# A minibinder for a DUF4440 domain-containing protein

The target was a DUF4440 domain-containing protein from Betaproteobacteria.

Target sequence: MLESIEHQIDAVEEELRLAMLASDVESLDALISPSLIFTTHFGSSISKQDDLDIHRSGALKFQAIEPSERKVLILNGLGYVSVRMRLSGAFSGSPFQEDVRFSRVWQRSQRNSWQVVVGQATVVQPK

Starting binder: DLTAGMTPEQREQYDEIGRRSPQAQALFAALVRAKNGEIDLSREQLRASLRYLRAYGFEAPEQFIDLLNQ

Here is the predicted structure of the unmutated complex.
């Protein structure tokens, strides 16, 4: 049975969310391209390794990652996603809450699995 | 109160960071608490946290680097 590319992207977006929520480094390693380019909402970069290391260390713990307003666009075999996420969690016991829009590009690997290859975060502004 | 153990300079940094990113603000507060001995962070946690803070483009990770030299 074939799932649409959109359904596949919805599925890997959920896998990513759950992996971040659980700090599941093995799943994150599989879902994130080694070529990842991720730009923060301050114009700086976070590498795949930095993201894996903060989760592996146990310093970052999410309590909730609540998606809304997800839009998926399929372009030449790539999956573009725009999704709003209300985040809560803690860094080593110091709590945070944040409302951020993520843009992600999903690409199939040579093993035909989806990986995030590009990401960018933007702060959600009040209307 | 996450600011209870902060110097006036750290409190100013905390407030400035918080205007831009609540997530980065929490990371800064955690590092201050570790510096003050209020929480224990492993070497791996310190290294990862400092790299993460620097990757977010925030100032003054040097005030926390000496935690790694112990």
């Amino acid at each position: 049975m074939l799932e649409s590319i959109e359904h596949q992207i919805d599925a890997v977006e959920e896998e990513l969310r759950l992996a971040m929520l659980a700090s599941d480094v093995e799943s994150l390693d599989a879902l994130i391209s080694p070529s990842l380019i991720f730009t923060t909402h301050f114009g700086s970069s976070i590498s795949k390794q930095d993201d894996l290391d903060i989760h592996r260390s146990g310093a970052l713990k999410f309590q909730a990652i609540e998606p809304s307003e997800r839009k998926v666009l399929i372009l030449n075999g790539l999956g573009y996603v725009s999704v709003r996420m209300r985040l809560s969690g803690a860094f080593s016991g110091s709590p945070f809450q944040e409302d951020v829009r993520f843009s992600r590009v999903w690409q199939r690997s040579q093993r035909n699995s989806w990986q995030v290859v590009v990401g960018q975060a933007t702060v959600v502004q009040p209307k | 109160d996450l600011t209870a153990g902060m110097t006036p300079e750290q409190r100013e940094q905390y407030d400035e960071i918080g205007r831009r990113s609540p997530q980065a603000q929490a990371l800064f507060a955690a590092l201050v608490r570790a510096k003050n001995g209020e929480i224990d962070l492993s070497r791996e946690q310190l290294r990862a946290s400092l790299r993460y803070l620097r990757a977010y483009g925030f100032e003054a990770p040097e005030q926390f680097i000496d935690l790694l030299n112990q």

Every structure and binding outcome here was computed, and none was measured.

## Around the target's Ser57

We began in the binder's helix 3, with methionine in place of Glu44 and glycine in place of Ala48. Glu44 had rested against target Ser57, and Ala48 against target Asp53 and Ile54. The pair was predicted to weaken binding sharply, and no reliable complex emerged. Glycine may have loosened the helix, though neither mutation was tested alone.

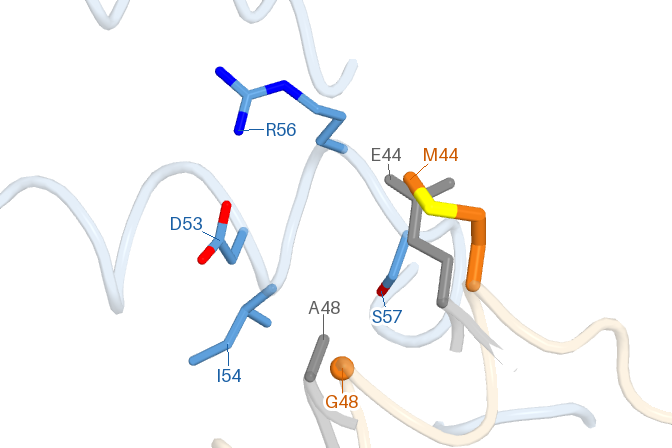
Glycine in place of Ala48 and methionine in place of Glu44 near target Asp53, Ile54 and Ser57, with old side chains gray, new ones orange and target residues blue. Here and below, any dashes link polar atoms that lie close in one sampled model; the text counts only contacts that most of the models share.

Next came leucine in place of Arg20, which lay on target Phe42, and threonine in place of Gln45, which touched target Ser57 and Ala59 and hydrogen-bonded to the Ser57 backbone. This design was expected to reduce affinity. Leu20 still met Phe42 and Thr45 kept the hydrogen bond, but the packing from binder positions 44 and 45 disappeared. Threonine may have been too short.

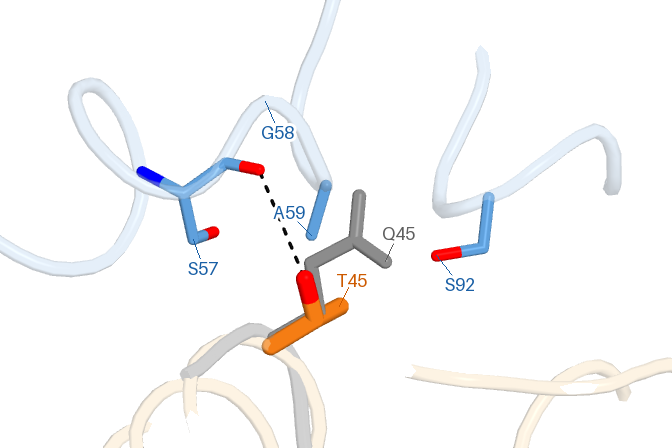
Threonine in place of Gln45, near target Ser57, Gly58 and Ala59.

## The target's phenylalanines

In helix 2, the next design had methionine in place of Gln23, a residue that sat against target Phe91 and Phe96 and made a backbone hydrogen bond with target Glu98. The mutation was predicted to improve binding, and this design became the reference. Met23 kept those contacts and also reached target Phe62, while binder Arg20 gained a backbone hydrogen bond with target His41. A flexible, nonpolar chain probably suited these rings better than an amide.

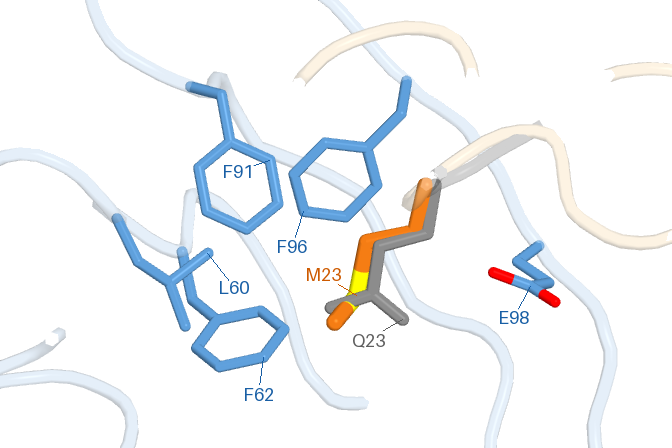
Methionine in place of Gln23, among target Leu60, Phe62, Phe91, Phe96 and Glu98.

We then had phenylalanine in place of Arg20, glycine in place of Ala29, proline in place of Glu44 and threonine in place of Ser49. Arg20 had engaged target His41 and Phe42, and Glu44 target Ser57; Ala29 and Ser49 only grazed the target. Together, the mutations were expected to reduce affinity greatly. Phe20 stayed on Phe42 without the His41 bond, Pro44 hardly reached Ser57, and binder Ala30 left target Phe91. Glycine and proline can both unsettle helices, but the blame could not be divided.

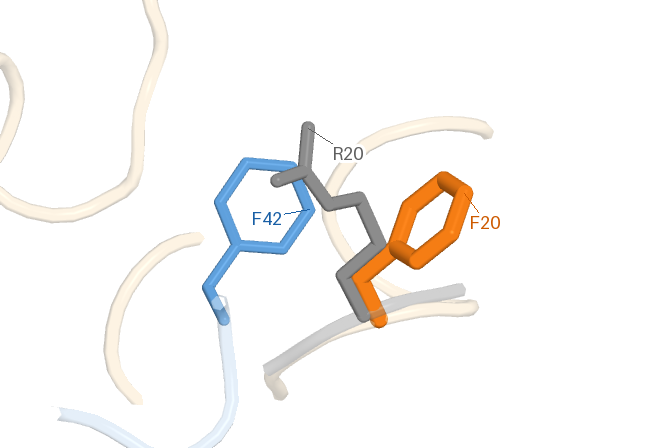
Phenylalanine in place of Arg20, beside target Phe42.

Another design carried methionine in place of Ser49 and phenylalanine in place of Tyr52. Ser49 had brushed target Ile54 and Ala59, while Tyr52 lay against target Ile46, Ile54 and Phe91. Predicted binding was essentially unchanged, so the reference stood. Phe52 kept the same partners, suggesting that the ring mattered more than the hydroxyl. Met49 settled on Ala59, while binder Arg20 lost its bond to target His41.

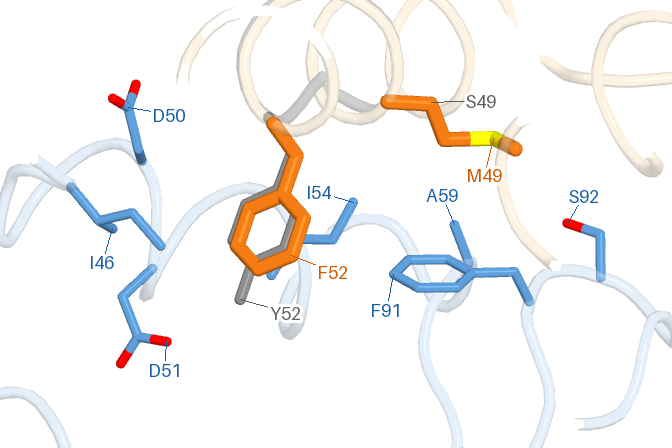
Phenylalanine in place of Tyr52 and methionine in place of Ser49, near target Ile46, Ile54, Ala59 and Phe91.

What about glutamine in place of Met23, with tyrosine in place of Arg51? Met23 had nestled among the target's phenylalanines, and Arg51 formed a salt bridge with target Asp53. This combination was predicted to impair binding severely, leaving no trustworthy model of the complex. The starting binder had docked with Gln23, so the bulky tyrosine probably contributed.

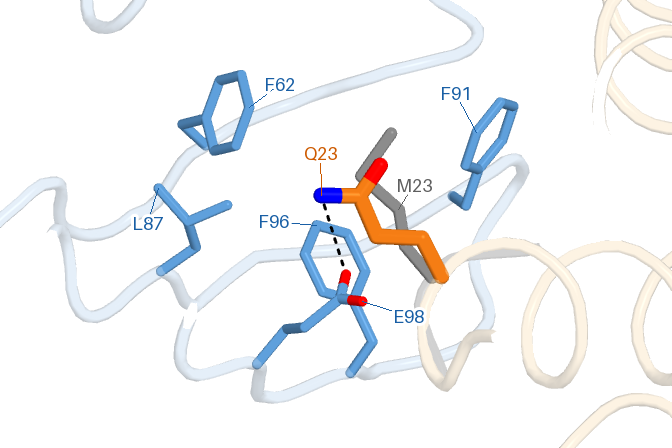
Glutamine in place of Met23, near target Phe62, Phe91, Phe96 and Glu98.

The following design put alanine in place of Met23, again at the aromatic patch, and serine in place of Ala26, which touched target Ser94 and Phe96. Affinity was expected to stay about level, and the reference was kept. Ala23 retained Phe96 and the Glu98 bond but lost the other target rings, and binder Ala30 and Arg20 also shed contacts. Ser26 added a hydrogen bond to the Ser94 backbone, which may have compensated.

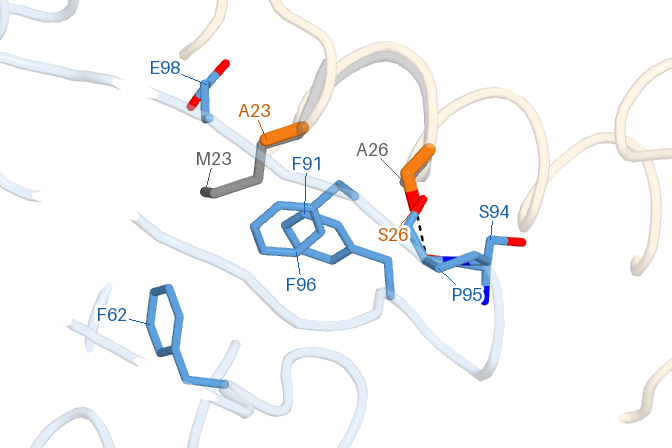
Alanine in place of Met23 and serine in place of Ala26, near target Phe91, Ser94 and Phe96.

## Helix 3 and its flanking loops

Now consider leucine in place of Ala55, which sat against target Ile46 and made a backbone hydrogen bond with target Ser44. This single mutation was predicted to weaken binding substantially. Leu55 kept both contacts and reached target Asp50, but binder Ala48 and Arg51 lost hold of target Asp53, and binder Ala30 of target Phe91. The larger side chain probably nudged the helix out of position.

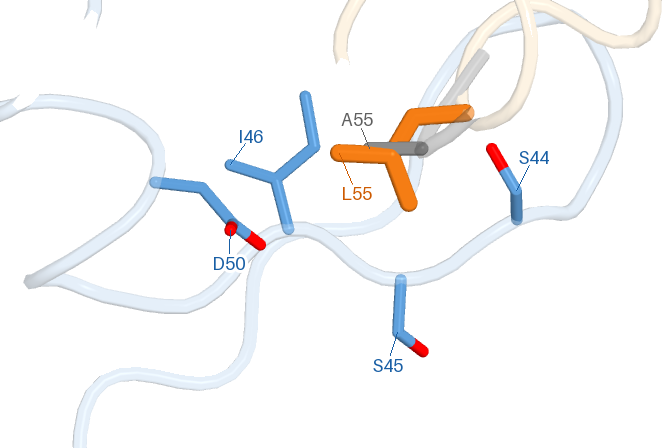
Leucine in place of Ala55, near target Ser44, Ile46 and Asp50.

The next design combined arginine in place of Glu38, methionine in place of Ser49, arginine in place of Gly57 and glutamate in place of Phe58. Glu38 had no lasting contact, Ser49 skimmed target Ile54 and Ala59, Gly57 skimmed target Ser44, and Phe58 lay on target Phe42. The set was expected to enhance affinity, and all of it passed into the new reference. Of the new residues, only Met49 held a steady contact, with Ala59. Yet methionine there had appeared earlier in a neutral design, so the contacts did not explain the gain.

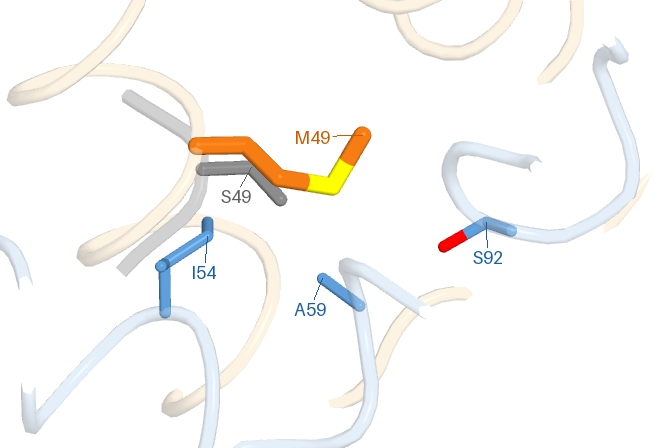
Methionine in place of Ser49, near target Ile54, Ala59 and Ser92.

## Along the edges of the interface

At the entrance to helix 2, we had asparagine in place of Ser21 and phenylalanine in place of Ala24. Ser21 had fitted against target His41 and Phe42 and hydrogen-bonded to target Glu98, which Ala24 just grazed. The design was predicted to impair binding markedly. Asn21 bonded to His41 and no longer to Glu98, while Phe24 and binder Glu59 met Phe42. The added bulk may have crowded a snug corner.

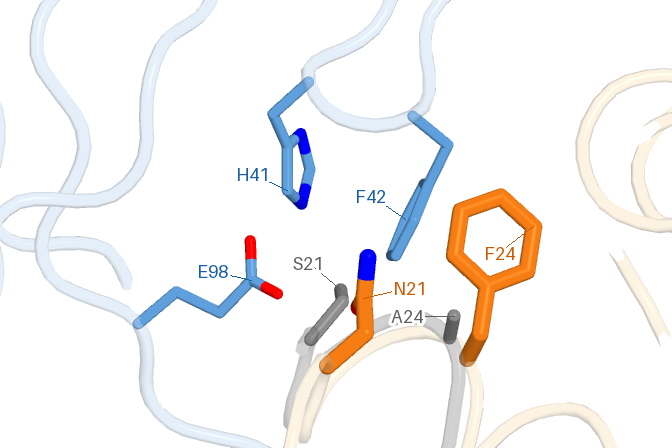
Asparagine in place of Ser21 and phenylalanine in place of Ala24, near target His41, Phe42 and Glu98.

Then came tryptophan in place of Gln45, the residue lying on target Ser57 and Ala59 and bonding to the Ser57 backbone. The mutation was expected to reduce affinity drastically, and the binder found no convincing placement. A rigid indole probably could not fit where the slender amide had.

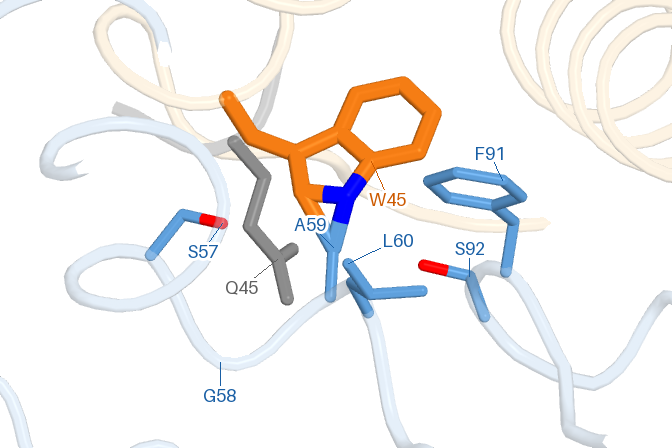
Tryptophan in place of Gln45, near target Ser57, Ala59, Leu60 and Phe91.

Nearby, a design paired tyrosine in place of Ile39, which brushed target Ser92, with alanine in place of Glu44, which leaned on target Ser57. These mutations were predicted to weaken binding. Tyr39 found no stable partner and Ala44 scarcely reached Ser57. Binder Arg20 regained its bond to target His41, apparently too little to offset the losses.

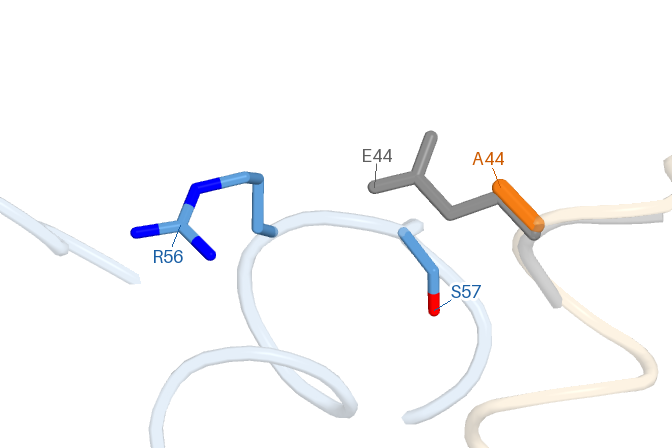
Alanine in place of Glu44, near target Arg56 and Ser57.

Asparagine in place of Arg51 came next, at a position that formed salt bridges with target Asp50 and Asp53. Little change in affinity was expected, and the reference remained. Asn51 made only glancing contact with Asp50. The salt bridges were apparently worth little, perhaps because water competed for those charges.

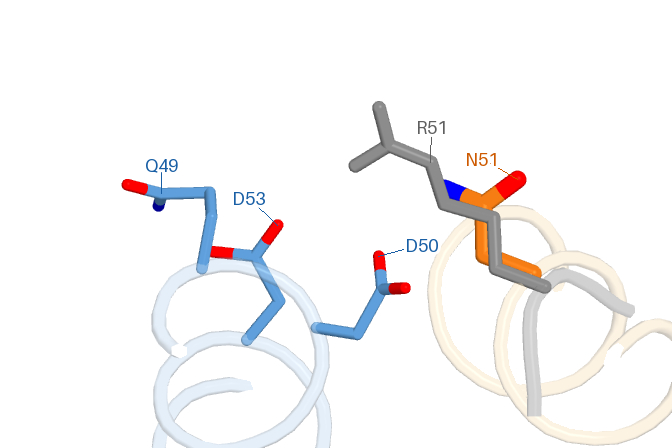
Asparagine in place of Arg51, near target Gln49, Asp50 and Asp53.

## Helices 1 and 2

We moved on to lysine in place of Met23, tyrosine in place of Leu27, tyrosine in place of Arg33 and asparagine in place of Leu41. Met23 had contacted target Leu60, Phe91, Phe96 and Glu98, and Leu27 target Phe91; Arg33 and Leu41 lightly touched the target around Ser92. The design was predicted to impair binding heavily, with no dependable docking. A lysine charge in the nonpolar patch was a plausible cause, though it was not isolated.

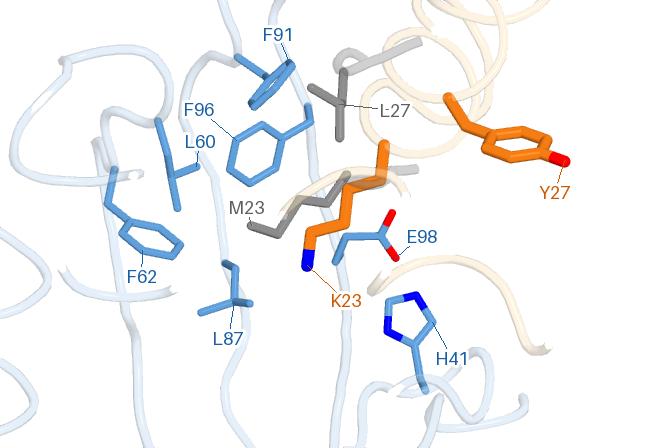
Lysine in place of Met23 and tyrosine in place of Leu27, near target Leu60, Phe62, Phe91 and Phe96.

Another design had just threonine in place of Ser21, beside target His41, Phe42 and Glu98. That extra methyl group was expected to reduce affinity steeply. Thr21 kept the serine's contacts, although distant binder Glu44 slipped off target Ser57. Branching may have shifted the binder, but the local contacts offered no explanation.

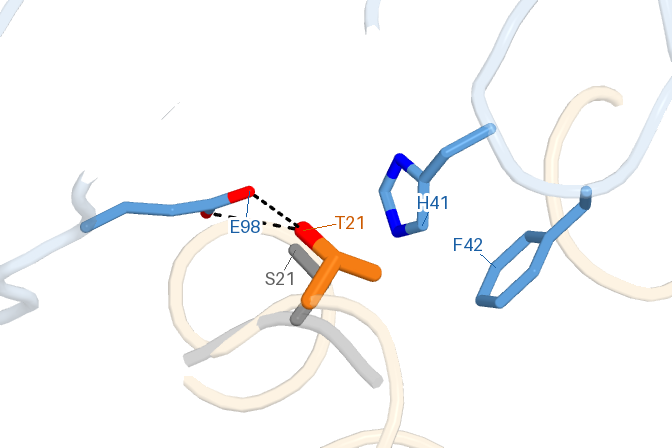
Threonine in place of Ser21, near target His41, Phe42 and Glu98.

We also saw glutamate in place of Ala4, which had no consistent target contact, and leucine in place of Ile17, which grazed target Phe42. The pair was predicted to strengthen binding, and it became the reference. Glu4 made no steady contact either, while Leu17 packed against Phe42. Leucine's shape may have suited that ring better, though the mutations were never separated.

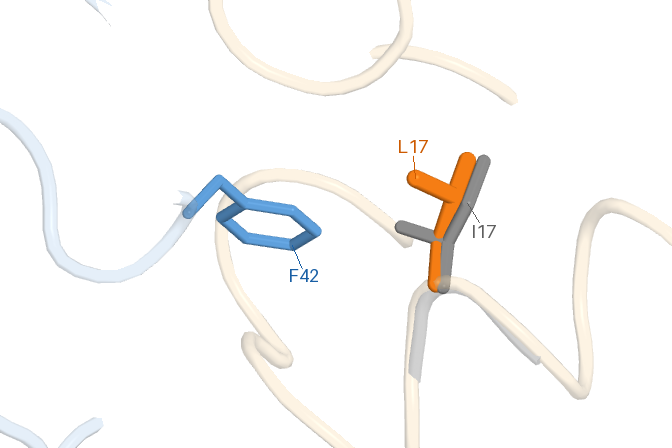
Leucine in place of Ile17, beside target Phe42.

## The whole interface

That last design was the best overall, carrying Glu4, Leu17, Met23, Arg38, Met49, Arg57 and Glu58. Its interface was modelled with confidence, and it was expected to enhance affinity greatly over the starting binder.

Final binder: DLTEGMTPEQREQYDELGRRSPMAQALFAALVRAKNGRIDLSREQLRAMLRYLRAYREEAPEQFIDLLNQ

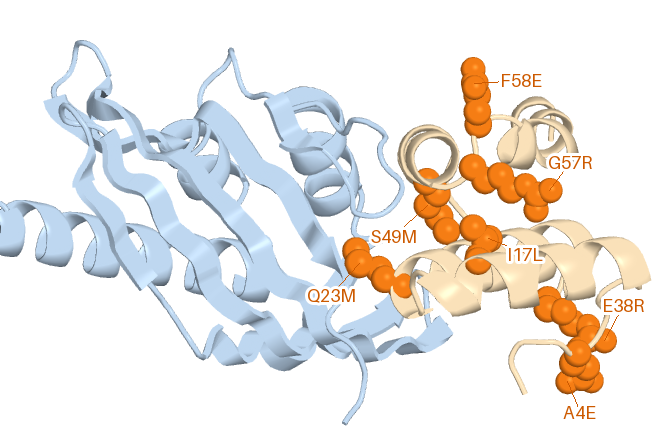
The final complex, with the target pale blue, the binder pale orange and side chains that differ from the start as orange spheres.

So what did this target want? The predictions favored nonpolar cover for its exposed rings. Binder Met23, Ala26, Leu27 and Ala30 covered the patch around target Phe91 and Phe96, while Leu17, Arg20, Ala24 and Tyr56 surrounded target Phe42. Methionine at 23 was the only gain traced to a single mutation, though alanine was tolerated alongside Ser26. At binder position 52, either tyrosine or phenylalanine served against target Ile46, Ile54 and Phe91.

The models also favored small binder residues in close quarters, namely Ser21, Ala48 and Ala55, and the longer polar Glu44 and Gln45 at target Ser57. Binder position 51 did not need its charge. The clearest things to avoid were threonine at 21, tryptophan at 45 and leucine at 55. Glycine or proline within the helices, tyrosine at 51 and lysine at 23 were also suspect, but only on the evidence of combined mutations.